# Antibody Fv variants against glutaredoxin 2

The target, glutaredoxin 2 from Gammaproteobacteria: MKPAVTLYHRDGCHLCERMLHELCSLRDELGFEIREVDIDEDPALRQRFHAKIPVLAVGEEILCCHFLDERGLRLELAGD

The starting Fv: VH: QVQLVQSGAEVKKPGASVKVSCKGSGYTFTDHNIHWVRQAPGQRLEWIGEIDPHYGDAYYNQKFKGRVTLTVDISASTAYMELSSLRSEDTAVYYCARRSFLDKIEFGLDVWGQGTLVTVSS VL: DVVMTQSPLSLPVTPGEPASISCRSSQSLVLLNGNNDLNWYLQKPGQSPQLLIYGASKRASGVPDRFSGSGSGTDFTLKISRVEAEDVGVYYCMQNFEDPYTFGQGTKVEIK

Backbone model:
């Protein structure tokens, strides 16, 4: 089973589109699945993340916000 | 030279509204969110909210939601904060500040306006 | 809300000596990549706040190297290696990890 990363985003977010594109380009090399979560579909997520999107999480823990930390992603995925 | 210049001091009665302006210059206005922070006399800084001038999305500290409205006029490179239903405890200096992402770290508020004193008294 | 607690609240210093200010958060501010959503600001008398430190440890542009930040998670420290007269004012930590963003009480640094 491939590890999953979660991208919290909202419609019209240009940084979110950029991060998704970067994740897609790394997906086959690093062997992960991308779960996209629209924060506007959950009031609790909107409250938590509206000023931080895009938010990338591995499991329940936030890896980075706004911009992809590729080095951090590689390290976190390799740490298991 | 990057600057944020705010409108002048205001004296208001309880129940009134105030609108403070914050004009940015020396940078691309739509590239940076504008945050609003206030400081009551002798008190800590308190975050009011922020606005993304590119999309017009505003985000508020829930403490102020319902009384505060953040807007922008992109053509004038100006952000506005309007606070309604004023109370004496709203007496404070109100600051605007620019958000910048520095070296892929999240952000800092790297440029601040000079502050606008709002006095609410009967 | 994340509660930010500074100590001391008042810090009289002799010029040329070091100063150290503590900031503690009610929850962890560190991300998996090691970054901490913690800033330090100085508000000099009669002035607007100015950014000193971002990411817990990185100096903002133009900030002298006598200022340094350290710490991770819930415990953070701002140090001034040799206090100068121009360093007087109130120092605030601020978390930008979770909405609403919150500030510490402030630490007033003054020359004794």
């Amino acid at each position: 089973m491939k590890p999953a990363v979660t991208l919290y985003h909202r419609d019209g977010c240009h940084l979110c589109e950029r991060m998704l594109h970067e994740l897609c380009s790394l997906r086959d090399e690093l062997g992960f699945e991308i779960r996209e979560v629209d924060i506007d579909e959950d009031p609790a997520l909107r409250q938590r993340f509206h000023a931080k999107i895009p938010v990338l999480a591995v499991g329940e823990e936030i890896l980075c916000c706004h911009f992809l930390d590729e080095r951090g992603l590689r390290l976190e995925l390799a740490g298991d | 030279q990057v600057q944020l210049v705010q409108s002048g001091a205001e004296v208001k009665k309880p129940g009134a509204s105030v609108k403070v302006s914050c004009k940015g210059s020396g940078y691309t206005f739509t590239d940076h969110n504008i945050h609003w922070v206030r400081q009551a006399p002798g008190q800590r800084l308190e975050w009011i909210g922020e606005i993304d001038p590119h999309y017009g999305d505003a985000y508020y500290n829930q403490k102020f939601k319902g009384r505060v409205t953040l807007t922008v006029d992109i053509s004038a490179s100006t952000a506005y904060m309007e606070l309604s239903s004023l109370r004496s405890e709203d007496t404070a200096v109100y600051y605007c500040a620019r958000r910048s992402f520095l070296d892929k770290i999240e952000f800092g508020l790297d440029v601040w306006g000079q502050g606008t004193l709002v006095t609410v008294s009967s | 809300d994340v509660v930010m607690t500074q100590s001391p609240l008042s810090l009289p210093v002799t010029p040329g000596e070091p100063a150290s200010i503590s900031c503690r958060s009610s929850q962890s501010l560190v991300l998996l990549n090691g970054n901490n959503d913690l800033n330090w600001y100085l508000q000099k008398p009669g002035q607007s706040p100015q950014l000193l430190i971002y990411g817990a440890s990185k100096r903002a542009s133009g900030v002298p190297d006598r200022f340094s930040g350290s710490g991770s998670g819930t415990d953070f420290t701002l140090k001034i290696s040799r206090v100068e007269a121009e360093d007087v004012g109130v120092y605030y930590c601020m978390q930008n990890f979770e909405d609403p963003y919150t500030f510490g009480q402030g630490t007033k640094v003054e020359i004794k």

The site spanned the target's Arg10–Cys13 loop, a helix and loop from Arg46 to Lys52, the Glu61–Cys65 strand, the His66–Asp69 loop and helical Glu76. Binder residues carry H: (heavy) or L: (light) and are numbered sequentially along each chain; unprefixed residues are the target's.

Initially, CDR-H2 lay against Arg10, Gly12 and His50, and CDR-H3 against His66 and Phe67. CDR-L1 followed the strand, while CDR-L3 reached Gln47, His50 and Lys52. All structures and substitution effects were inferred by computation, not measured. Each variant was compared with its parent, the best design at that point.

## The light chain near His50 and Lys52

The H:Phe107→Pro/L:Asp37→Phe/L:Asp99→Glu variant was predicted to bind far more avidly than the starting Fv, and became the parent. L:Glu99 kept the hydrogen bonds to Gln47 and His50 and also packed against His50, plausibly through its extra methylene. L:Phe37 traded a Lys52 salt bridge for packing on Cys65, H:Pro107 grazed His66, and L:Leu31 gained contact with Leu63 and Cys64. Broader packing may explain the gain, though no substitution was isolated.

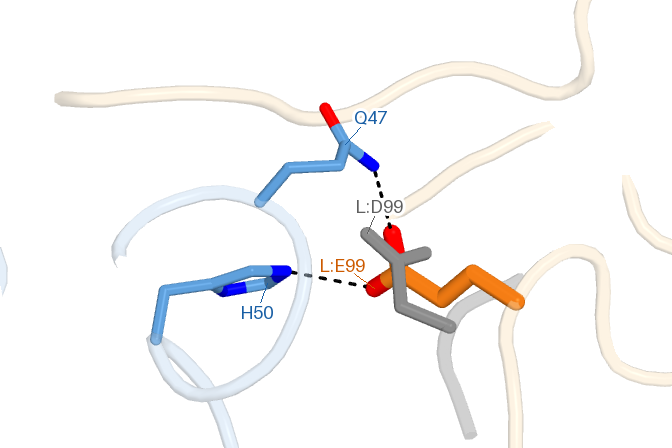
L:Asp99→Glu beside Gln47 and His50, with the old side chain gray, the new one orange and target residues blue. Throughout, dashed lines are the polar contacts of just the one model drawn; some don't hold up in repeat predictions, and the text doesn't count them.

## CDR-H2 at Arg10 and CDR-L1 on the strand

Modelled with the target, H:Tyr55→Arg/H:Asp57→Pro/L:Leu32→Ile seemed a much weaker binder. CDR-H2 lost the H:Asp57 salt bridge to Arg10 and its hydrogen bonds to the backbone of Asp11, Gly12 and Cys13. Removing an acid and adding a base near Arg10 was probably unfavorable. In CDR-L1, isoleucine still lay against the strand, but lacked leucine's Glu76 contact and its backbone hydrogen bond with Ile62.

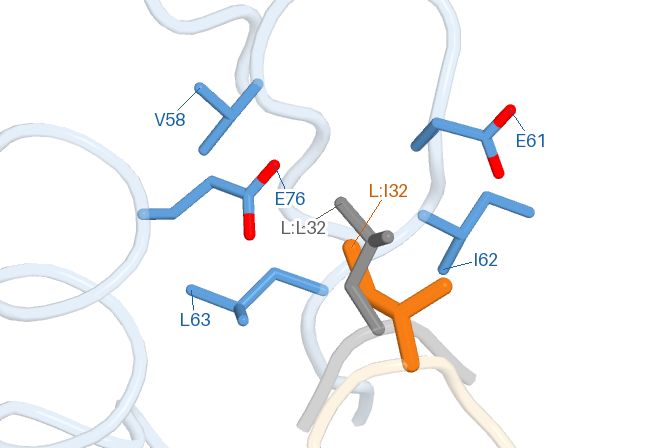
L:Leu32→Ile with Glu61, Ile62, Leu63 and Glu76.

H:Tyr55→Phe/L:Leu32→Ser brought essentially no predicted change, so the parent stayed. Without the hydroxyl, H:Phe55 lost the bonds to Asp11 and Cys13, but its ring rested on Arg10, Gly12 and Cys13. L:Ser32 gave up most of leucine's packing while keeping the backbone pairing with Ile62 and adding a further bond to that backbone. The new contacts may have offset the losses.

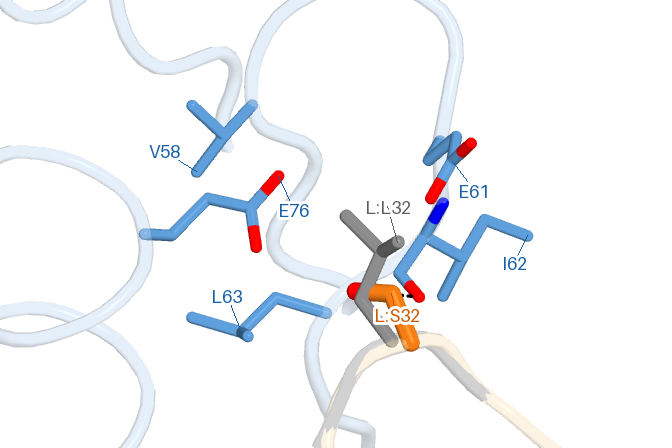
L:Leu32→Ser with Glu61, Ile62, Leu63 and Glu76.

The H:Asp57→Tyr/H:Tyr59→Gln/L:Glu99→Thr variant was expected to bind far less avidly than the parent. H:Tyr57 could lean on Arg10 but not pair with its charge. H:Gln59 only brushed His50, where the aromatic ring had packed, and the shorter L:Thr99 held neither Gln47 nor His50. The pose shifted and neighboring CDR-H2 contacts went too, suggesting that both patches helped orient the Fv.

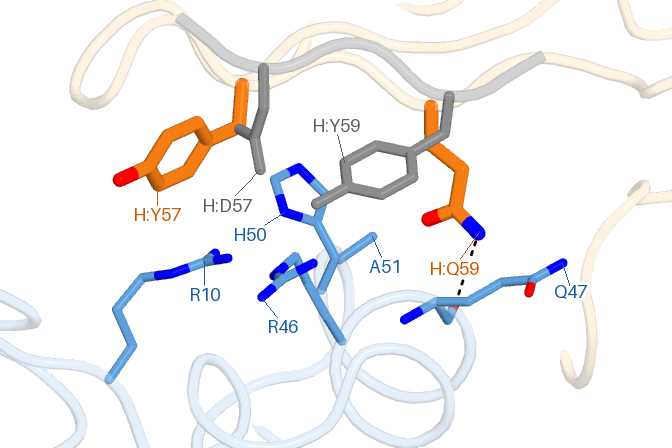
H:Tyr59→Gln/H:Asp57→Tyr with Arg10, Arg46, Gln47 and His50.

## CDR-H3 and CDR-L3 around Ala51 and His66

H:Arg99→Pro/H:Phe101→Tyr was a computed improvement and became the parent. Proline removed a hydrogen bond to the Ala51 backbone, and H:Tyr101 only skimmed His66, whereas phenylalanine had packed against His66 and Phe67. L:Phe37 did gain packing on Lys52, but these contacts do not readily explain the result.

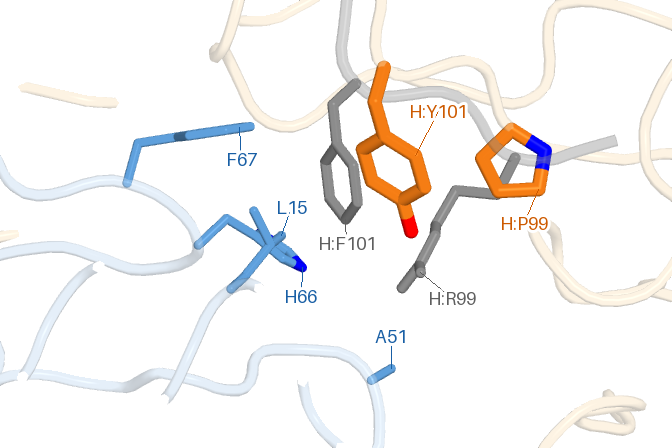
H:Phe101→Tyr/H:Arg99→Pro with Ala51, His66 and Phe67.

In the modelled complex, H:Glu106→Ala/L:Phe97→Leu seemed no different as a binder and was not kept. H:Glu106 had made only glancing contact with Ala51 and His66, so alanine had little to lose. L:Leu97 preserved the bond to Lys52, which came from the binder's backbone and evidently needed no aromatic ring. Elsewhere, H:Lys104 reached Leu68 and L:Tyr101 bonded to Lys52.

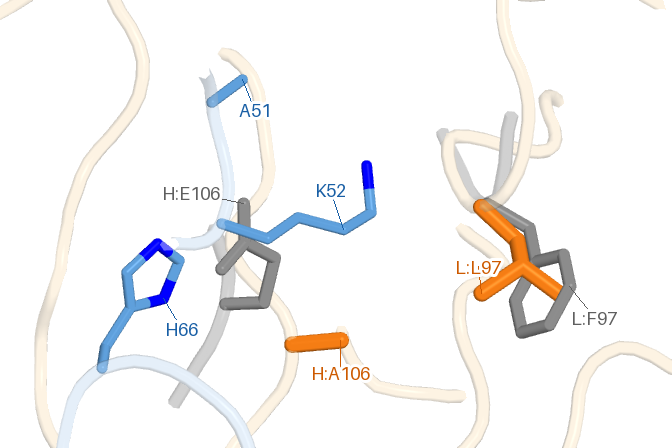
L:Phe97→Leu/H:Glu106→Ala with Ala51, Lys52 and His66.

## CDR-L1 along Glu61–Cys65

The L:Leu32→Tyr/L:Asn96→His variant was predicted to bind far less avidly. In the parent, L:Leu32 sat among Glu61, Ile62, Leu63 and Glu76, and the L:Asn96 backbone bonded to Lys52. The variant could not be placed reliably on the target, so crowding by the larger rings is only a conjecture.

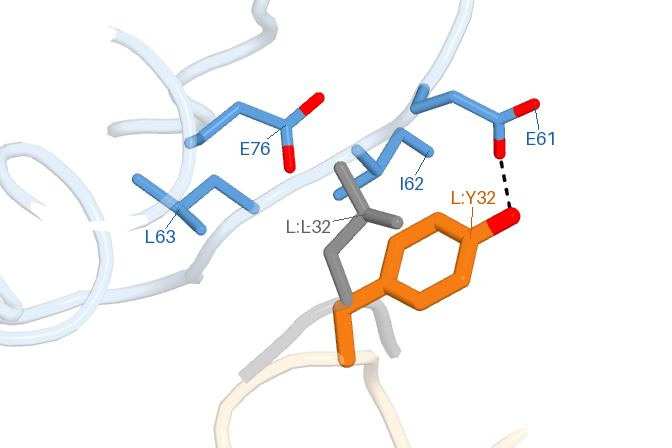
L:Leu32→Tyr with Glu61, Ile62, Leu63 and Glu76.

H:Lys104→Gln/L:Leu32→Ser appeared a weaker binder when modelled. Glutamine only grazed His66 and Phe67, where lysine had packed on Phe67. Serine again bonded to the Ile62 backbone, but this time made no packing contacts, and L:Asn33 lost its backbone pairing with Leu63. Since serine had been tolerated earlier, its effect may depend on context, or the cost may lie with H:Gln104.

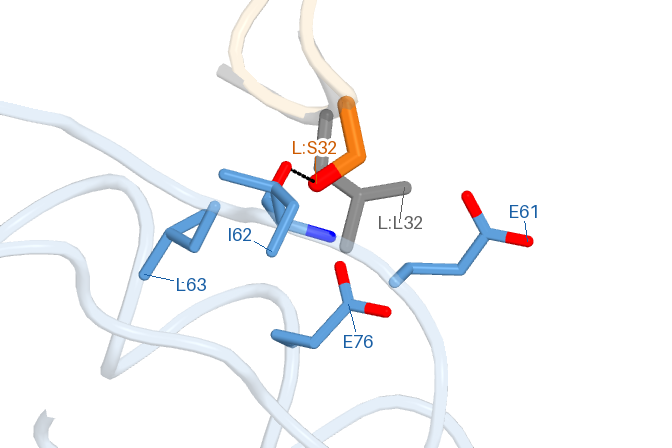
L:Leu32→Ser beside the Glu61–Leu63 segment and Glu76.

L:Leu31→Met/L:Leu32→Tyr/L:Tyr101→Asp was a large predicted regression. L:Met31 touched Cys65 instead of Ile62, Leu63 and Cys64. L:Tyr32 kept Leu63 and hydrogen-bonded to Glu76, but lost Glu61 and Ile62, including the backbone pairing. L:Asp101 gave up light contact with Ala51 and Lys52. A new polar bond apparently could not make up for a looser fit along the strand.

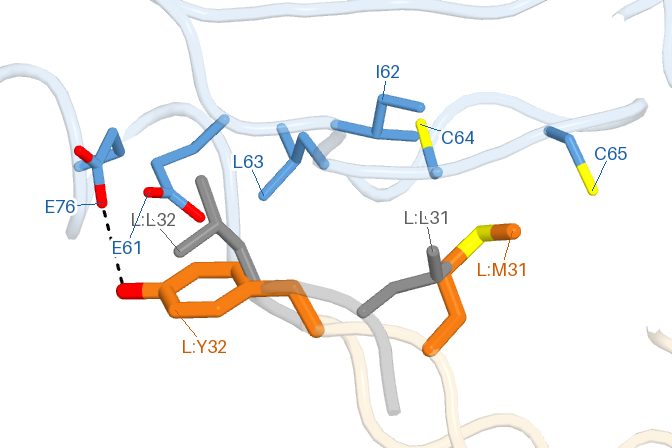
L:Leu32→Tyr/L:Leu31→Met with Glu61–Cys65 and Glu76.

The L:Leu32→His/L:Asn33→His variant was expected to bind much less avidly. The parent residues had paired backbone to backbone with Ile62 and Leu63, and L:Asn33 had also hydrogen-bonded to Asp69. Both histidines merely rested on Leu63, while L:Leu31 exchanged Leu63 and Cys64 for Cys65. With both substitutions in CDR-L1, this pointed fairly directly to the value of the strand pairing.

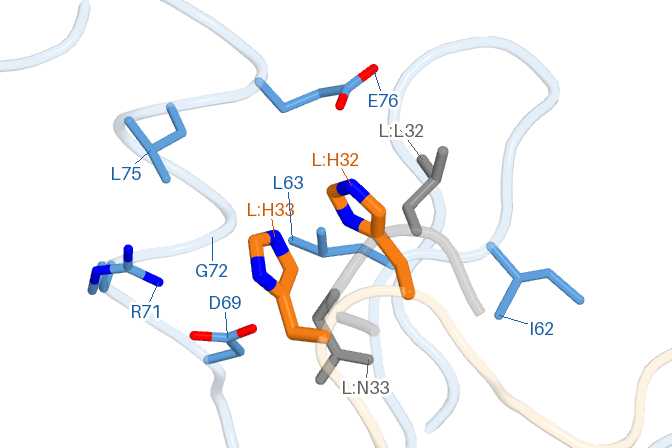
L:Leu32→His/L:Asn33→His with Ile62, Leu63, Asp69 and Glu76.

## The CDR-H2 tyrosines and the light-chain loops

Modelled in complex, H:Tyr55→Leu/H:Tyr59→Phe/L:Tyr101→Arg seemed a weaker binder. H:Leu55 kept Arg10 but lost the bonds to Asp11 and Cys13, without the wider packing that phenylalanine had supplied. H:Phe59 stayed on His50 and swapped Gln47 for Arg46, while L:Arg101 scarcely reached Ala51. The missing ring at H:55 or the added positive charge near Lys52 could have contributed.

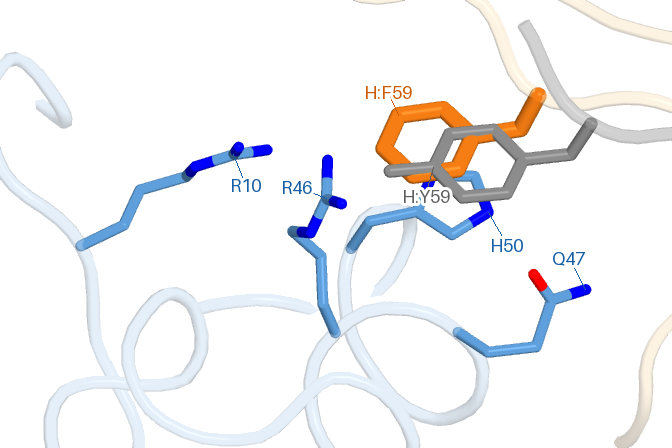
H:Tyr59→Phe with Arg10, Arg46, Gln47 and His50.

L:Leu31→Tyr/L:Leu32→Val/L:Asn96→Met was computed to be about level with the parent, which was retained. Valine lost Glu76 but preserved the strand packing and the Ile62 backbone bond. L:Tyr31 left Leu63 and spread onto Lys52 and Cys65, and L:Met96 still bonded to Lys52 through its backbone. Elsewhere, new CDR-H3 backbone bonds to His66 may have balanced lost contacts with Cys13, Leu63 and Phe67.

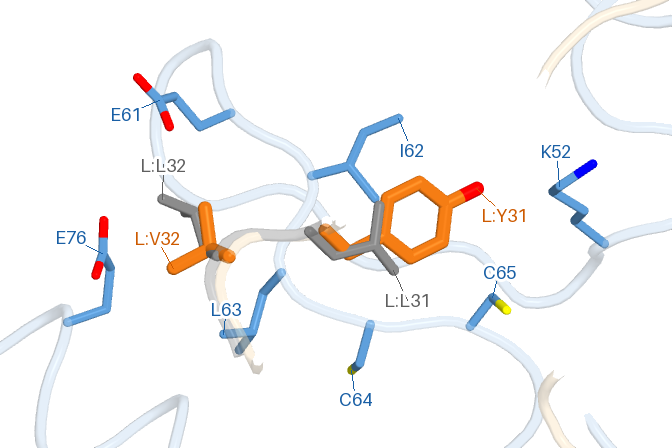
L:Leu32→Val/L:Leu31→Tyr with Lys52, Glu61–Cys65 and Glu76.

## CDR-H3 at His66 and the surrounding loops

The H:Pro99→Arg/H:Leu102→Pro variant was predicted to bind more avidly and became the parent. The restored arginine recovered its bond to the Ala51 backbone, and H:Pro102 packed against His66, where leucine had made no lasting contact. Proline may also have stiffened the loop. Arginine's removal and its return each accompanied a gain, so its own contribution remained unresolved.

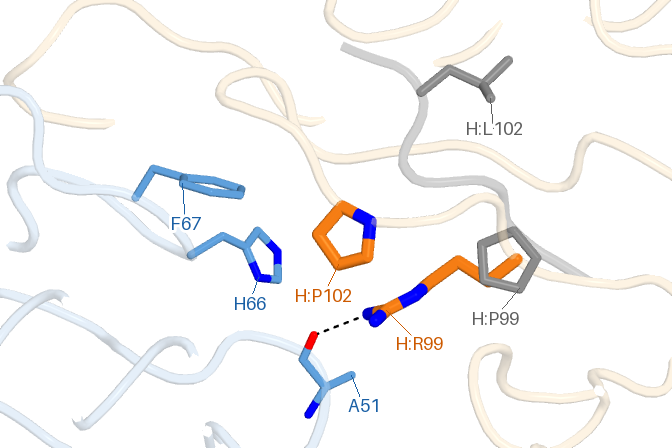
H:Leu102→Pro/H:Pro99→Arg with Ala51, His66 and Phe67, the old binder superimposed on the new pose.

H:Tyr55→Phe/H:Asp103→Ser looked no different as a binder in the model and was not carried forward. Phenylalanine again replaced bonds to the loop's backbone with packing on Gly12 and Cys13, suggesting that the hydroxyl was dispensable. H:Ser103, like the aspartate before it, only skirted His66 and Phe67, with a faint additional touch on Cys65.

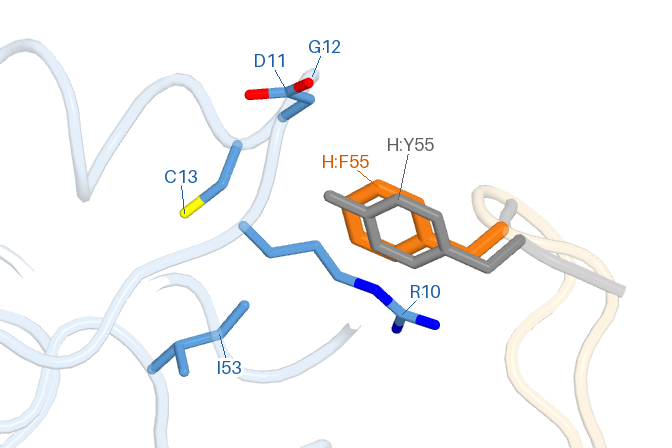
H:Tyr55→Phe with Arg10, Asp11, Gly12 and Cys13.

H:His54→Tyr/H:Pro102→Tyr/L:Leu32→Ser was a large computed step backward. H:Tyr54 kept the bond to the Gly12 backbone, but H:Tyr102 lost His66, and L:Ser32 bonded to Ile62 without any of leucine's packing. Keeping the backbone pairing was apparently not enough when packing disappeared in two places.

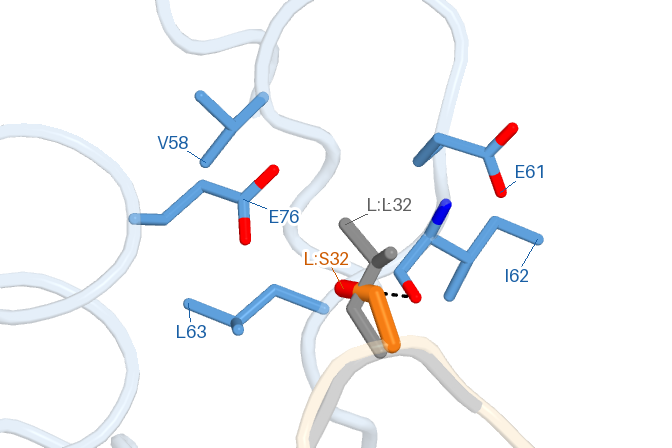
L:Leu32→Ser with Val58, Glu61, Ile62, Leu63 and Glu76.

The H:Arg99→Ala/L:Leu32→Pro/L:Glu99→Asp variant was expected to bind far less avidly. It gave no dependable pose, so the fate of the parent's bonds to Ala51, Ile62, Gln47 and His50 was unknown. Proline lacks a backbone NH and suits strand pairing poorly, making L:Pro32 a reasonable suspect, although the other two side chains were also shortened.

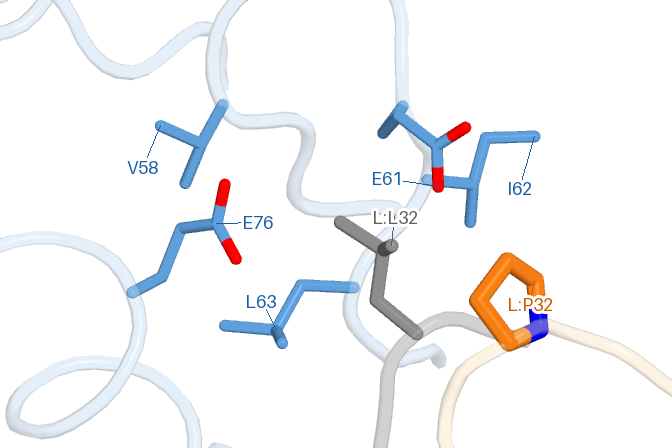
L:Leu32→Pro with Glu61, Ile62, Leu63 and Glu76.

Modelled with the target, H:Pro102→Tyr/L:Phe97→Asp seemed a weaker binder. L:Asp97 kept the backbone bond to Lys52 and added a salt bridge, but H:Tyr102 again lost His66, and H:Tyr59 lost Arg46. Burying charges costs hydration, so the new ion pair may have repaid too little to cover the loss of proline.

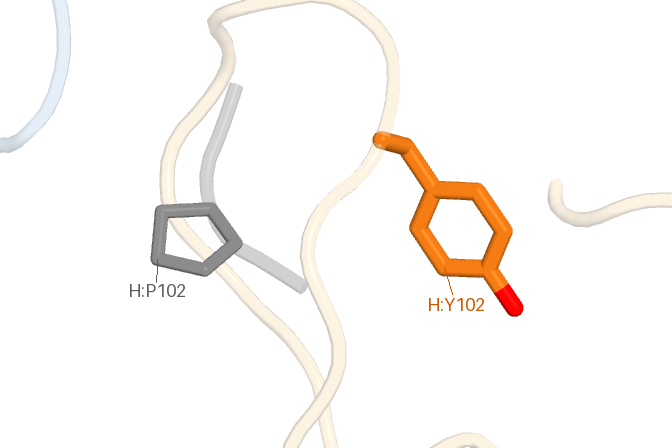
H:Pro102→Tyr with the old binder superimposed on the new pose and no target residue near enough to draw.

## What the target wants from a binder

The best design carried H:Phe101→Tyr/H:Leu102→Pro/H:Phe107→Pro/L:Asp37→Phe/L:Asp99→Glu. Its interface was confidently modelled, and it was predicted to bind far better than the start.

Its sequence: VH: QVQLVQSGAEVKKPGASVKVSCKGSGYTFTDHNIHWVRQAPGQRLEWIGEIDPHYGDAYYNQKFKGRVTLTVDISASTAYMELSSLRSEDTAVYYCARRSYPDKIEPGLDVWGQGTLVTVSS VL: DVVMTQSPLSLPVTPGEPASISCRSSQSLVLLNGNNFLNWYLQKPGQSPQLLIYGASKRASGVPDRFSGSGSGTDFTLKISRVEAEDVGVYYCMQNFEEPYTFGQGTKVEIK

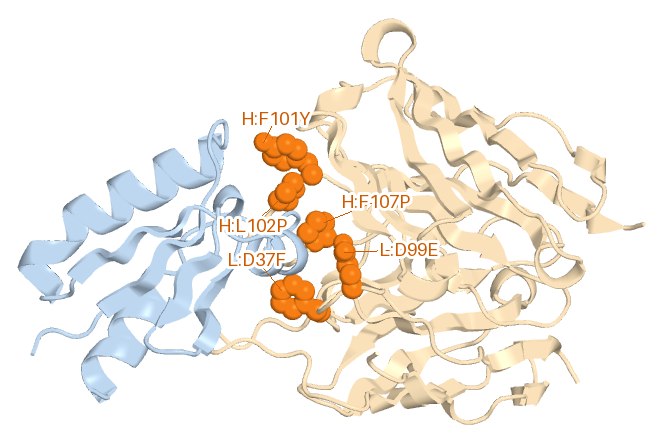
The whole final complex, with the target pale blue, the binder pale orange and side chains differing from the start as orange spheres.

Substitutions always came in groups, so preferences at single positions are inferences. Along the strand, the predictions favored backbone pairing of L:Leu32 with Ile62 and L:Asn33 with Leu63, supported by hydrophobic packing from L:Leu31 and the L:Asn33 bond to Asp69. At L:32, valine was tolerated once and serine inconsistently.

Near Arg10, they favored an aromatic ring at H:55 and an acid at H:57. Gln47 and His50 were best served by H:Tyr59 and L:Glu99, and His66 and Phe67 by compact H:Pro102 and long H:Lys104. Lys52 was held by the L:Phe37 ring and the backbones of L:96 and L:97, whose side chains had some latitude.

The predictions argued against tyrosine, histidine or proline at L:32, against anything else that unpaired CDR-L1 from the strand, and against stripping the contacts at Arg10 and His50 or replacing H:Pro102 with tyrosine.